Mutations in a minibinder against a Mesorhizobium SnoaL-like protein

The target is a SnoaL-like domain-containing protein from Mesorhizobium, possibly represented here by a single domain. Its binding site comprises one face of a helix, a proline-rich loop and a neighboring strand and turn.

Target sequence: MEIRKGLDDLVQALRAKDIEALMAHYAAATVVFGIRPPLRIESADAYRKNFEAWFALVDGPIDYEVHELLVTVRDDVAFCYGLCHVRSKRTNGEKADYWVRVTSGLQLMSDRWMITHEHISMPIDLRTMQAQPEFQS

Starting binder, 64 residues: SGLGEAFESFLKEYFPKEDIDKAADIMIEKYGPEEVQEKTKKWLYQGDFDFLLEVIKLAKEIKK

Computed backbone of the complex, before any changes:
Amino acid sequence: MEIRKGLDDLVQALRAKDIEALMAHYAAATVVFGIRPPLRIESADAYRKNFEAWFALVDGPIDYEVHELLVTVRDDVAFCYGLCHVRSKRTNGEKADYWVRVTSGLQLMSDRWMITHEHISMPIDLRTMQAQPEFQS
Amino acid sequence: SGLGEAFESFLKEYFPKEDIDKAADIMIEKYGPEEVQEKTKKWLYQGDFDFLLEVIKLAKEIKK
Repeated sequence: MEIRKGLDDLVQALRAKDIEALMAHYAAATVVFGIRPPLRIESADAYRKNFEAWFALVDGPIDYEVHELLVTVRDDVAFCYGLCHVRSKRTNGEKADYWVRVTSGLQLMSDRWMITHEHISMPIDLRTMQAQPEFQS
Repeated sequence: SGLGEAFESFLKEYFPKEDIDKAADIMIEKYGPEEVQEKTKKWLYQGDFDFLLEVIKLAKEIKK
């Protein structure tokens, strides 16, 4: 329940492009494997700047929906994963609409569950090496 | 290329090539070609977003 509530708060912050509320969920030493370069992001400060770049390129709110969320908790370590539907309007007027798989690792820090790792991906067609951005469970 | 393929490929999602080329020329004039290449490598391999943010800001100003 508490991790799920925290993830709901994170999603609300992301939809509102509220950078301070969003980054409150990430530990300082967070490592991220994203769907675009760079190869890896190695701190919350860098991830913050990644979100700032994205928010600067999107008009209005981001429509972000989490589907099929599963949470596993053991002691002070947890992980979760789900399917996320992302829709937004780019500043050039084009629309983005795609699905990603998100896995997050969390640790309990000072009575708060903090994300320490996040992995975002799309399936790849190995015949063509092309990402498959549209998928449903 | 002046900004590198990965950097340019990301920017092309949002800006026309003409505006990206203008931004690249300005950055090369400001920092020199070697420093621009180092800044794009820092983004690509080390996740240092400072230069990307600077280029996005410039490209948005050019678009006006």

On the target, the helix presents A46, K49, N50, E52, A53, A56 and L57, the loop begins at R36, and the strand and turn supply R90, T91 and N92. All structures and outcomes below are model predictions, untested by experiment. Each step mutates the binder and is compared with the parent, the best design up to that point.

Step 1. Y14F, in helix 1, ranks higher and becomes the parent. Both rings lie against target L57 and R90, so the contacts do not explain the gain. Removing the hydroxyl may suit a position beside a leucine and the aliphatic stem of an arginine.

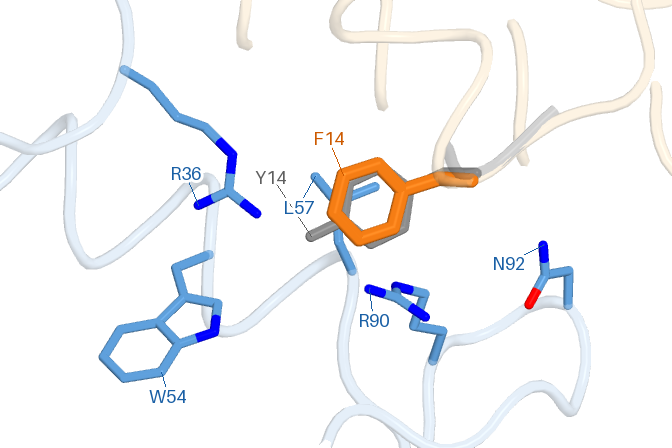
Y14F near target R36, W54, L57, R90 and N92, with the old side chain gray, the new one orange and target residues blue. Each close-up shows one of several predicted models, with close polar atoms joined by dashes; the discussion ignores those that don't recur across predictions.

Step 2. With F10Y+D50N+K60M, predicted affinity decreases. In helix 1, Y10 keeps target R36 but loses L57. In helix 4, N50 reduces a salt bridge with target K49 to a hydrogen bond, and M60 trades a hydrogen bond to the target A56 backbone for contact with T91. Weaker polar pairing may contribute, but the effects cannot be separated. The parent is kept.

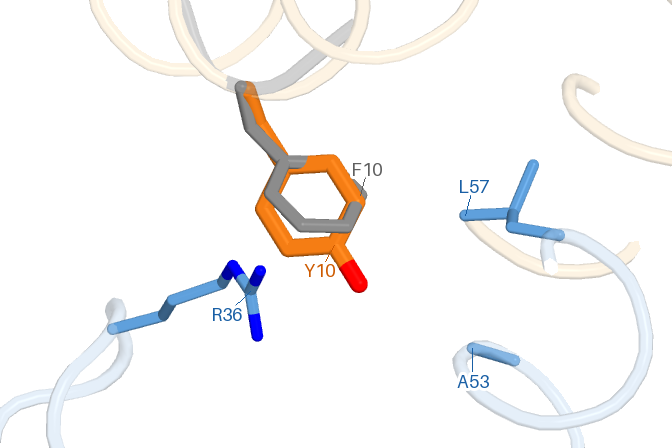
F10Y with target R36, A53 and L57.

Step 3. G47S leaves the ranking essentially unchanged and is not retained. The glycine, in the loop before helix 4, only grazes target P38, R40 and A46. Serine rests against target I41 and hydrogen-bonds to the E42 backbone, while binder L44 regains a main-chain hydrogen bond to target L39 seen in the starting design. The cost of desolvating the hydroxyl may offset these additions.

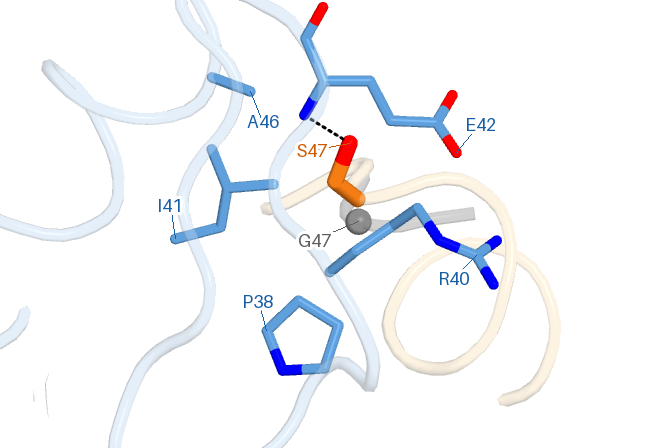
G47S beside target P38, R40, I41, E42 and A46.

Step 4. F49S+L53W+I56L is strongly disfavored by the calculation and is dropped. In the parent, these helix 4 residues form a nonpolar ridge: F49 meets target P38, I41, K49 and N50, L53 meets K49, E52 and A53, and I56 meets A53 and L57. The variant cannot be placed reliably on the target. Removing one ring while adding a larger one nearby plausibly spoils the fit.

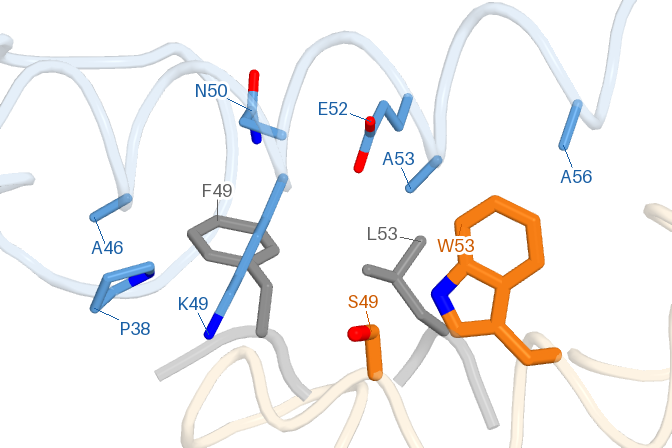
L53W and F49S among target P38, A46, K49, N50, E52, A53 and A56.

Step 5. L53Q alone sends computed binding sharply down. Glutamine still touches target K49 and hydrogen-bonds to E52, and the bond from binder L44 to target L39 reappears, but contact with target A53 is lost. The small alanine and the stems of its charged neighbors apparently need nonpolar cover more than a polar partner. Leucine stays.

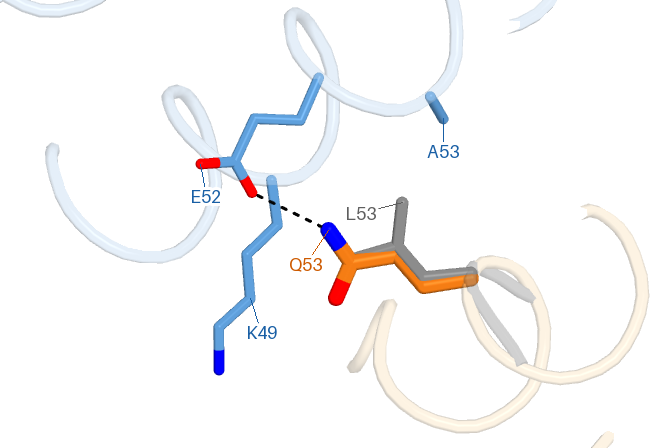
L53Q facing target K49, E52 and A53.

Step 6. G47M+D50Y+L52V ranks far lower and is discarded, with no dependable binding mode. The mutations put a long side chain beside target P38, R40 and A46, remove the salt bridge to target K49, and shorten a helix 4 residue that only brushes target A53. Crowding and the lost charge pair are both possible causes.

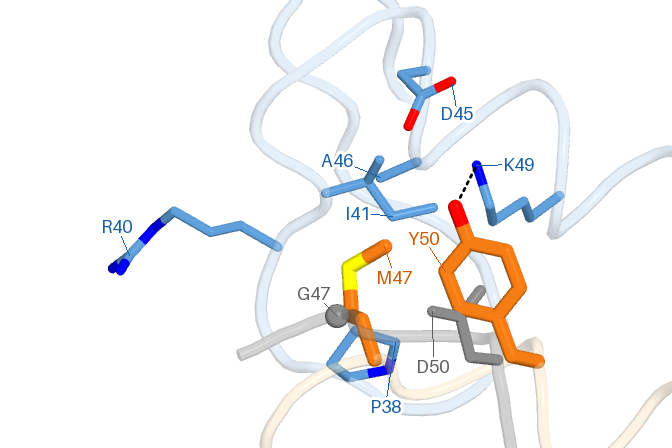
G47M and D50Y near target P38, R40, I41, D45, A46 and K49.

Step 7. For F14Y+L52I+L53P, predicted affinity falls steeply, and the parent stands. The variant's placement is uncertain. It restores the hydroxyl beside target L57 and R90, alters the marginal binder residue 52, and replaces the leucine covering target A53. Proline is the likeliest culprit, since it lacks the amide hydrogen that a helix needs, although it is not tested alone.

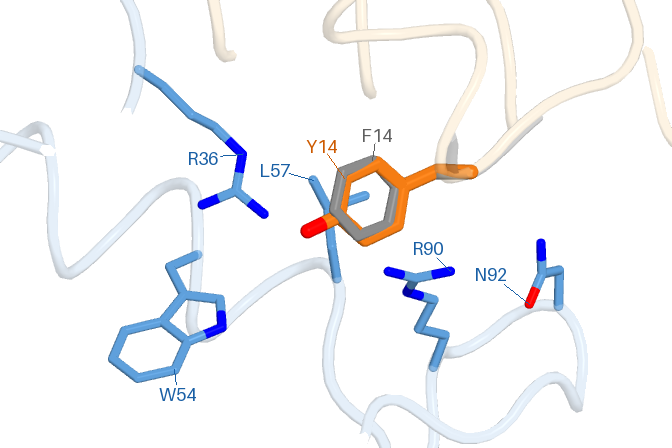
F14Y with target R36, W54, L57, R90 and N92.

Step 8. The calculation heavily disfavors G47K, which is rejected. This single mutation leaves no credible bound arrangement. Where glycine sits close to target P38, R40 and A46 and serine is tolerated, a long side chain probably has too little room, consistent with the methionine in step 6. A positive charge near target R40 may add repulsion.

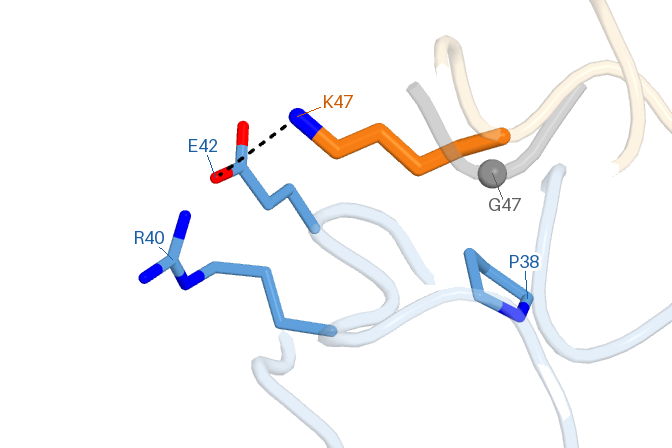
G47K next to target P38, R40 and E42.

Step 9. Computed binding goes up with F10L+G47S+K63A, the new parent. L10 retains target R36 and gives up L57, so that contact appears dispensable. S47 again reaches target I41 and the E42 backbone, and the bond from binder L44 to target L39 returns. Binder residue 63 has no persistent partner in either parent or variant. Because G47S alone is neutral, the gain presumably involves the other mutations or their combination.

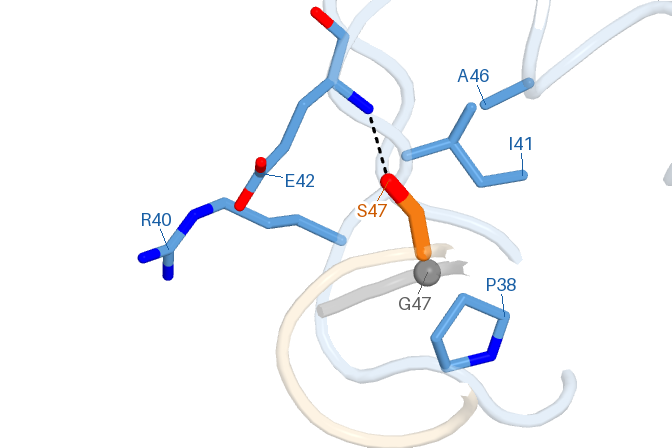
G47S amid target P38, R40, I41, E42 and A46.

Step 10. E13Q+F49V ranks much lower and is abandoned; the complex is no longer predicted with confidence. In the parent, E13 of helix 1 forms salt bridges with target R36 and R90 and a backbone hydrogen bond with N92, while F49 spans target P38, I41, A46, K49 and N50. Glutamine lacks the charge and valine the reach, and either loss could be decisive.

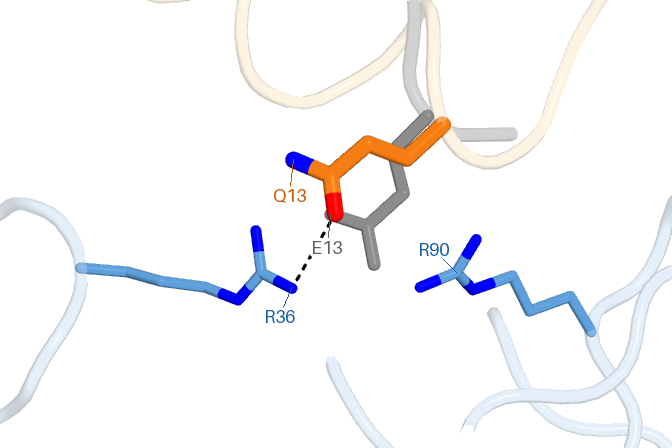
E13Q with target R36 and R90.

Step 11. E8Y+I20V+Q46E makes no appreciable difference to predicted affinity, so the parent remains. These positions, in helices 1, 2 and 3 respectively, make no lasting contact with the target before or after mutation, which fits the neutral result.

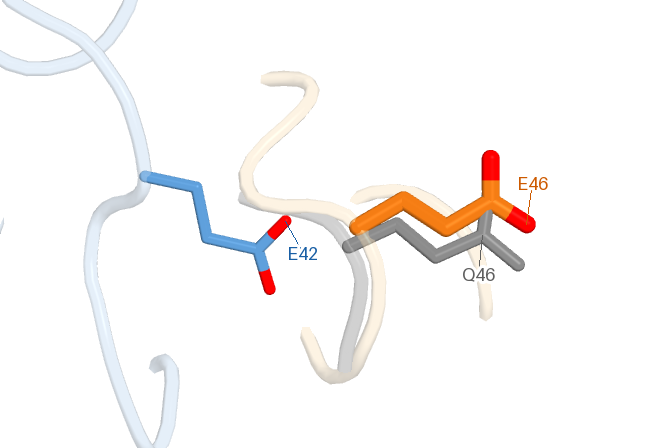
Q46E and target E42.

Step 12. With F14L+F49H+I56Y, computed binding drops markedly and the binder's position becomes unreliable. Leucine offers less surface to target L57 and R90, histidine brings polarity to the site between target P38 and the helix, and tyrosine adds bulk over target A53 and L57. Any of these could disturb the packing, and none is kept.

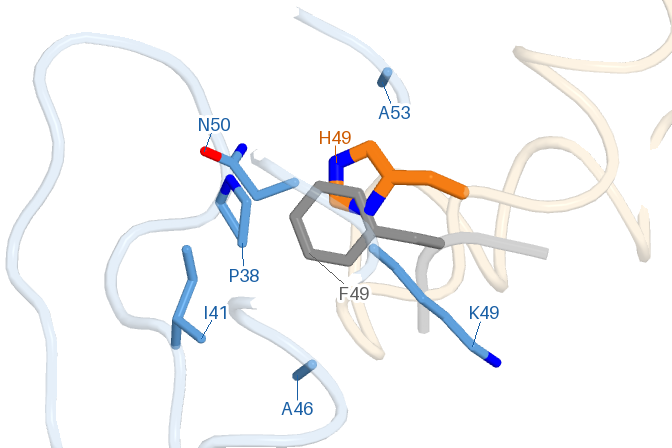
F49H among target P38, I41, A46, K49, N50 and A53.

Step 13. F14L+F15L+D50W is disfavored by a wide margin and set aside, again without a well-defined complex. Binder F14 and the adjoining loop residue F15 both cover target L57 in the parent. Shrinking them probably thins that cover, while tryptophan cannot replace the salt bridge to target K49. Their individual shares are unknown.

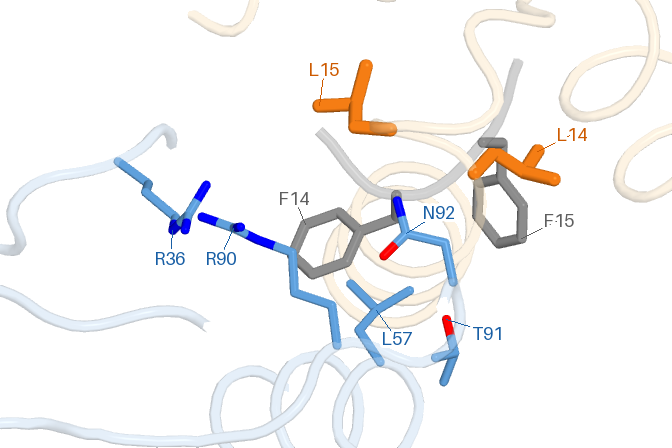
F14L and F15L, with the variant superimposed on the parent's pose, near target R36, L57, R90, T91 and N92.

Step 14. Predicted affinity increases with F7M+K41R+Q46E, and all three are carried forward. Binder residue 7 in helix 1 and residue 41 in helix 3 remain without a regular target partner, and E46 only skims target E42. Q46E also occurs in the neutral step 11. The contacts do not account for the improvement, which may arise within the binder's own fold.

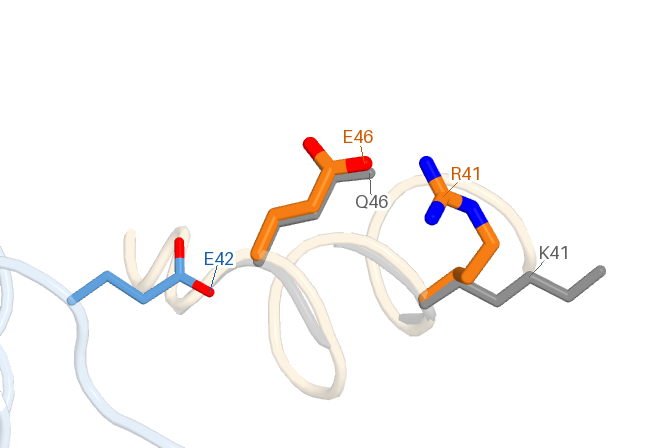
Q46E and K41R, shown with target E42.

Step 15. L3F+S47A is favored by the calculation and becomes the parent. Binder residue 3, in the N-terminal loop, forms no stable target contact in either form. A47 gives up the hydrogen bond to the target E42 backbone and nestles against P38 as well as I41. A methyl group seems well matched to this tight, nonpolar spot, though L3F may contribute indirectly.

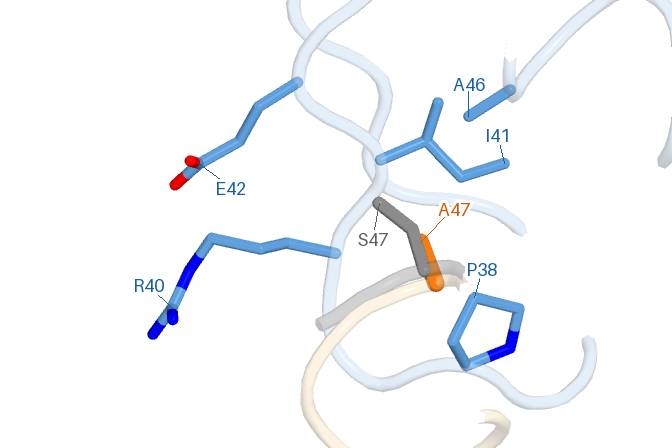
S47A beside target P38, R40, I41, E42 and A46.

Step 16. K60Q ranks lower, so lysine is retained. Both residues hydrogen-bond from helix 4 to the backbone of target A56, and the contacts therefore do not explain the decline. A charged donor may be the better partner there, which would also fit the methionine variant in step 2.

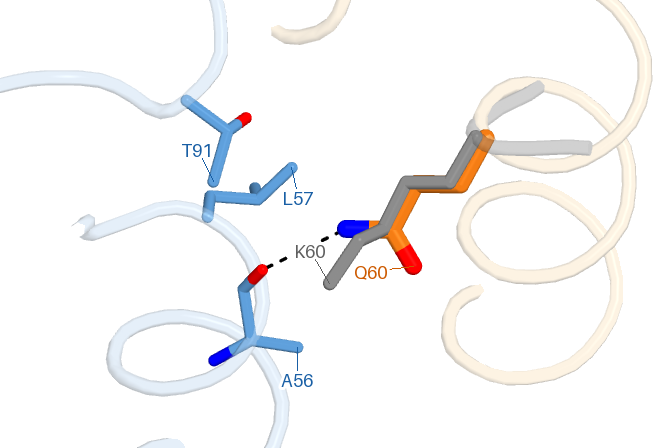
K60Q near target A56, L57 and T91.

The best design overall comes from step 15. It carries L3F+F7M+F10L+Y14F+K41R+Q46E+G47A+K63A relative to the start, ranks far higher, and has a confidently predicted interface.

Final binder: SGFGEAMESLLKEFFPKEDIDKAADIMIEKYGPEEVQEKTRKWLYEADFDFLLEVIKLAKEIAK

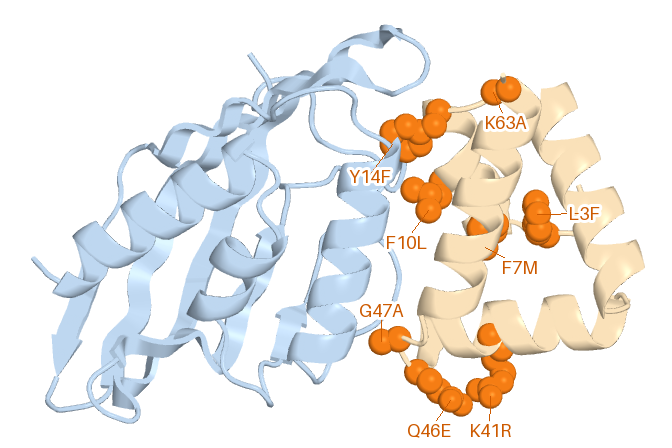
The final complex, with the target pale blue, the binder pale orange and side chains that differ from the start as orange spheres.

The predictions favor a binder that covers the target helix with nonpolar side chains: leucine at 53 over target A53, isoleucine at 56 over A53 and L57, and phenylalanines at 14 and 15 against L57. Binder F49 bridges that helix and the proline-rich loop. Binder W43, L44 and Y45, never varied here, line target P37 and L39, and position 47 suits a small residue, alanine in the best design, against target P38 and I41.

Around this core, the favored designs keep binder E13 paired with target R36 and R90, D50 with target K49, and K60 with the target A56 backbone. Single mutations argue against glutamine at 53 or 60, lysine at 47 and tyrosine at 14. Combined mutations suggest, less directly, avoiding smaller or more polar residues at 49, proline within helix 4, and loss of the acidic groups at 13 and 50.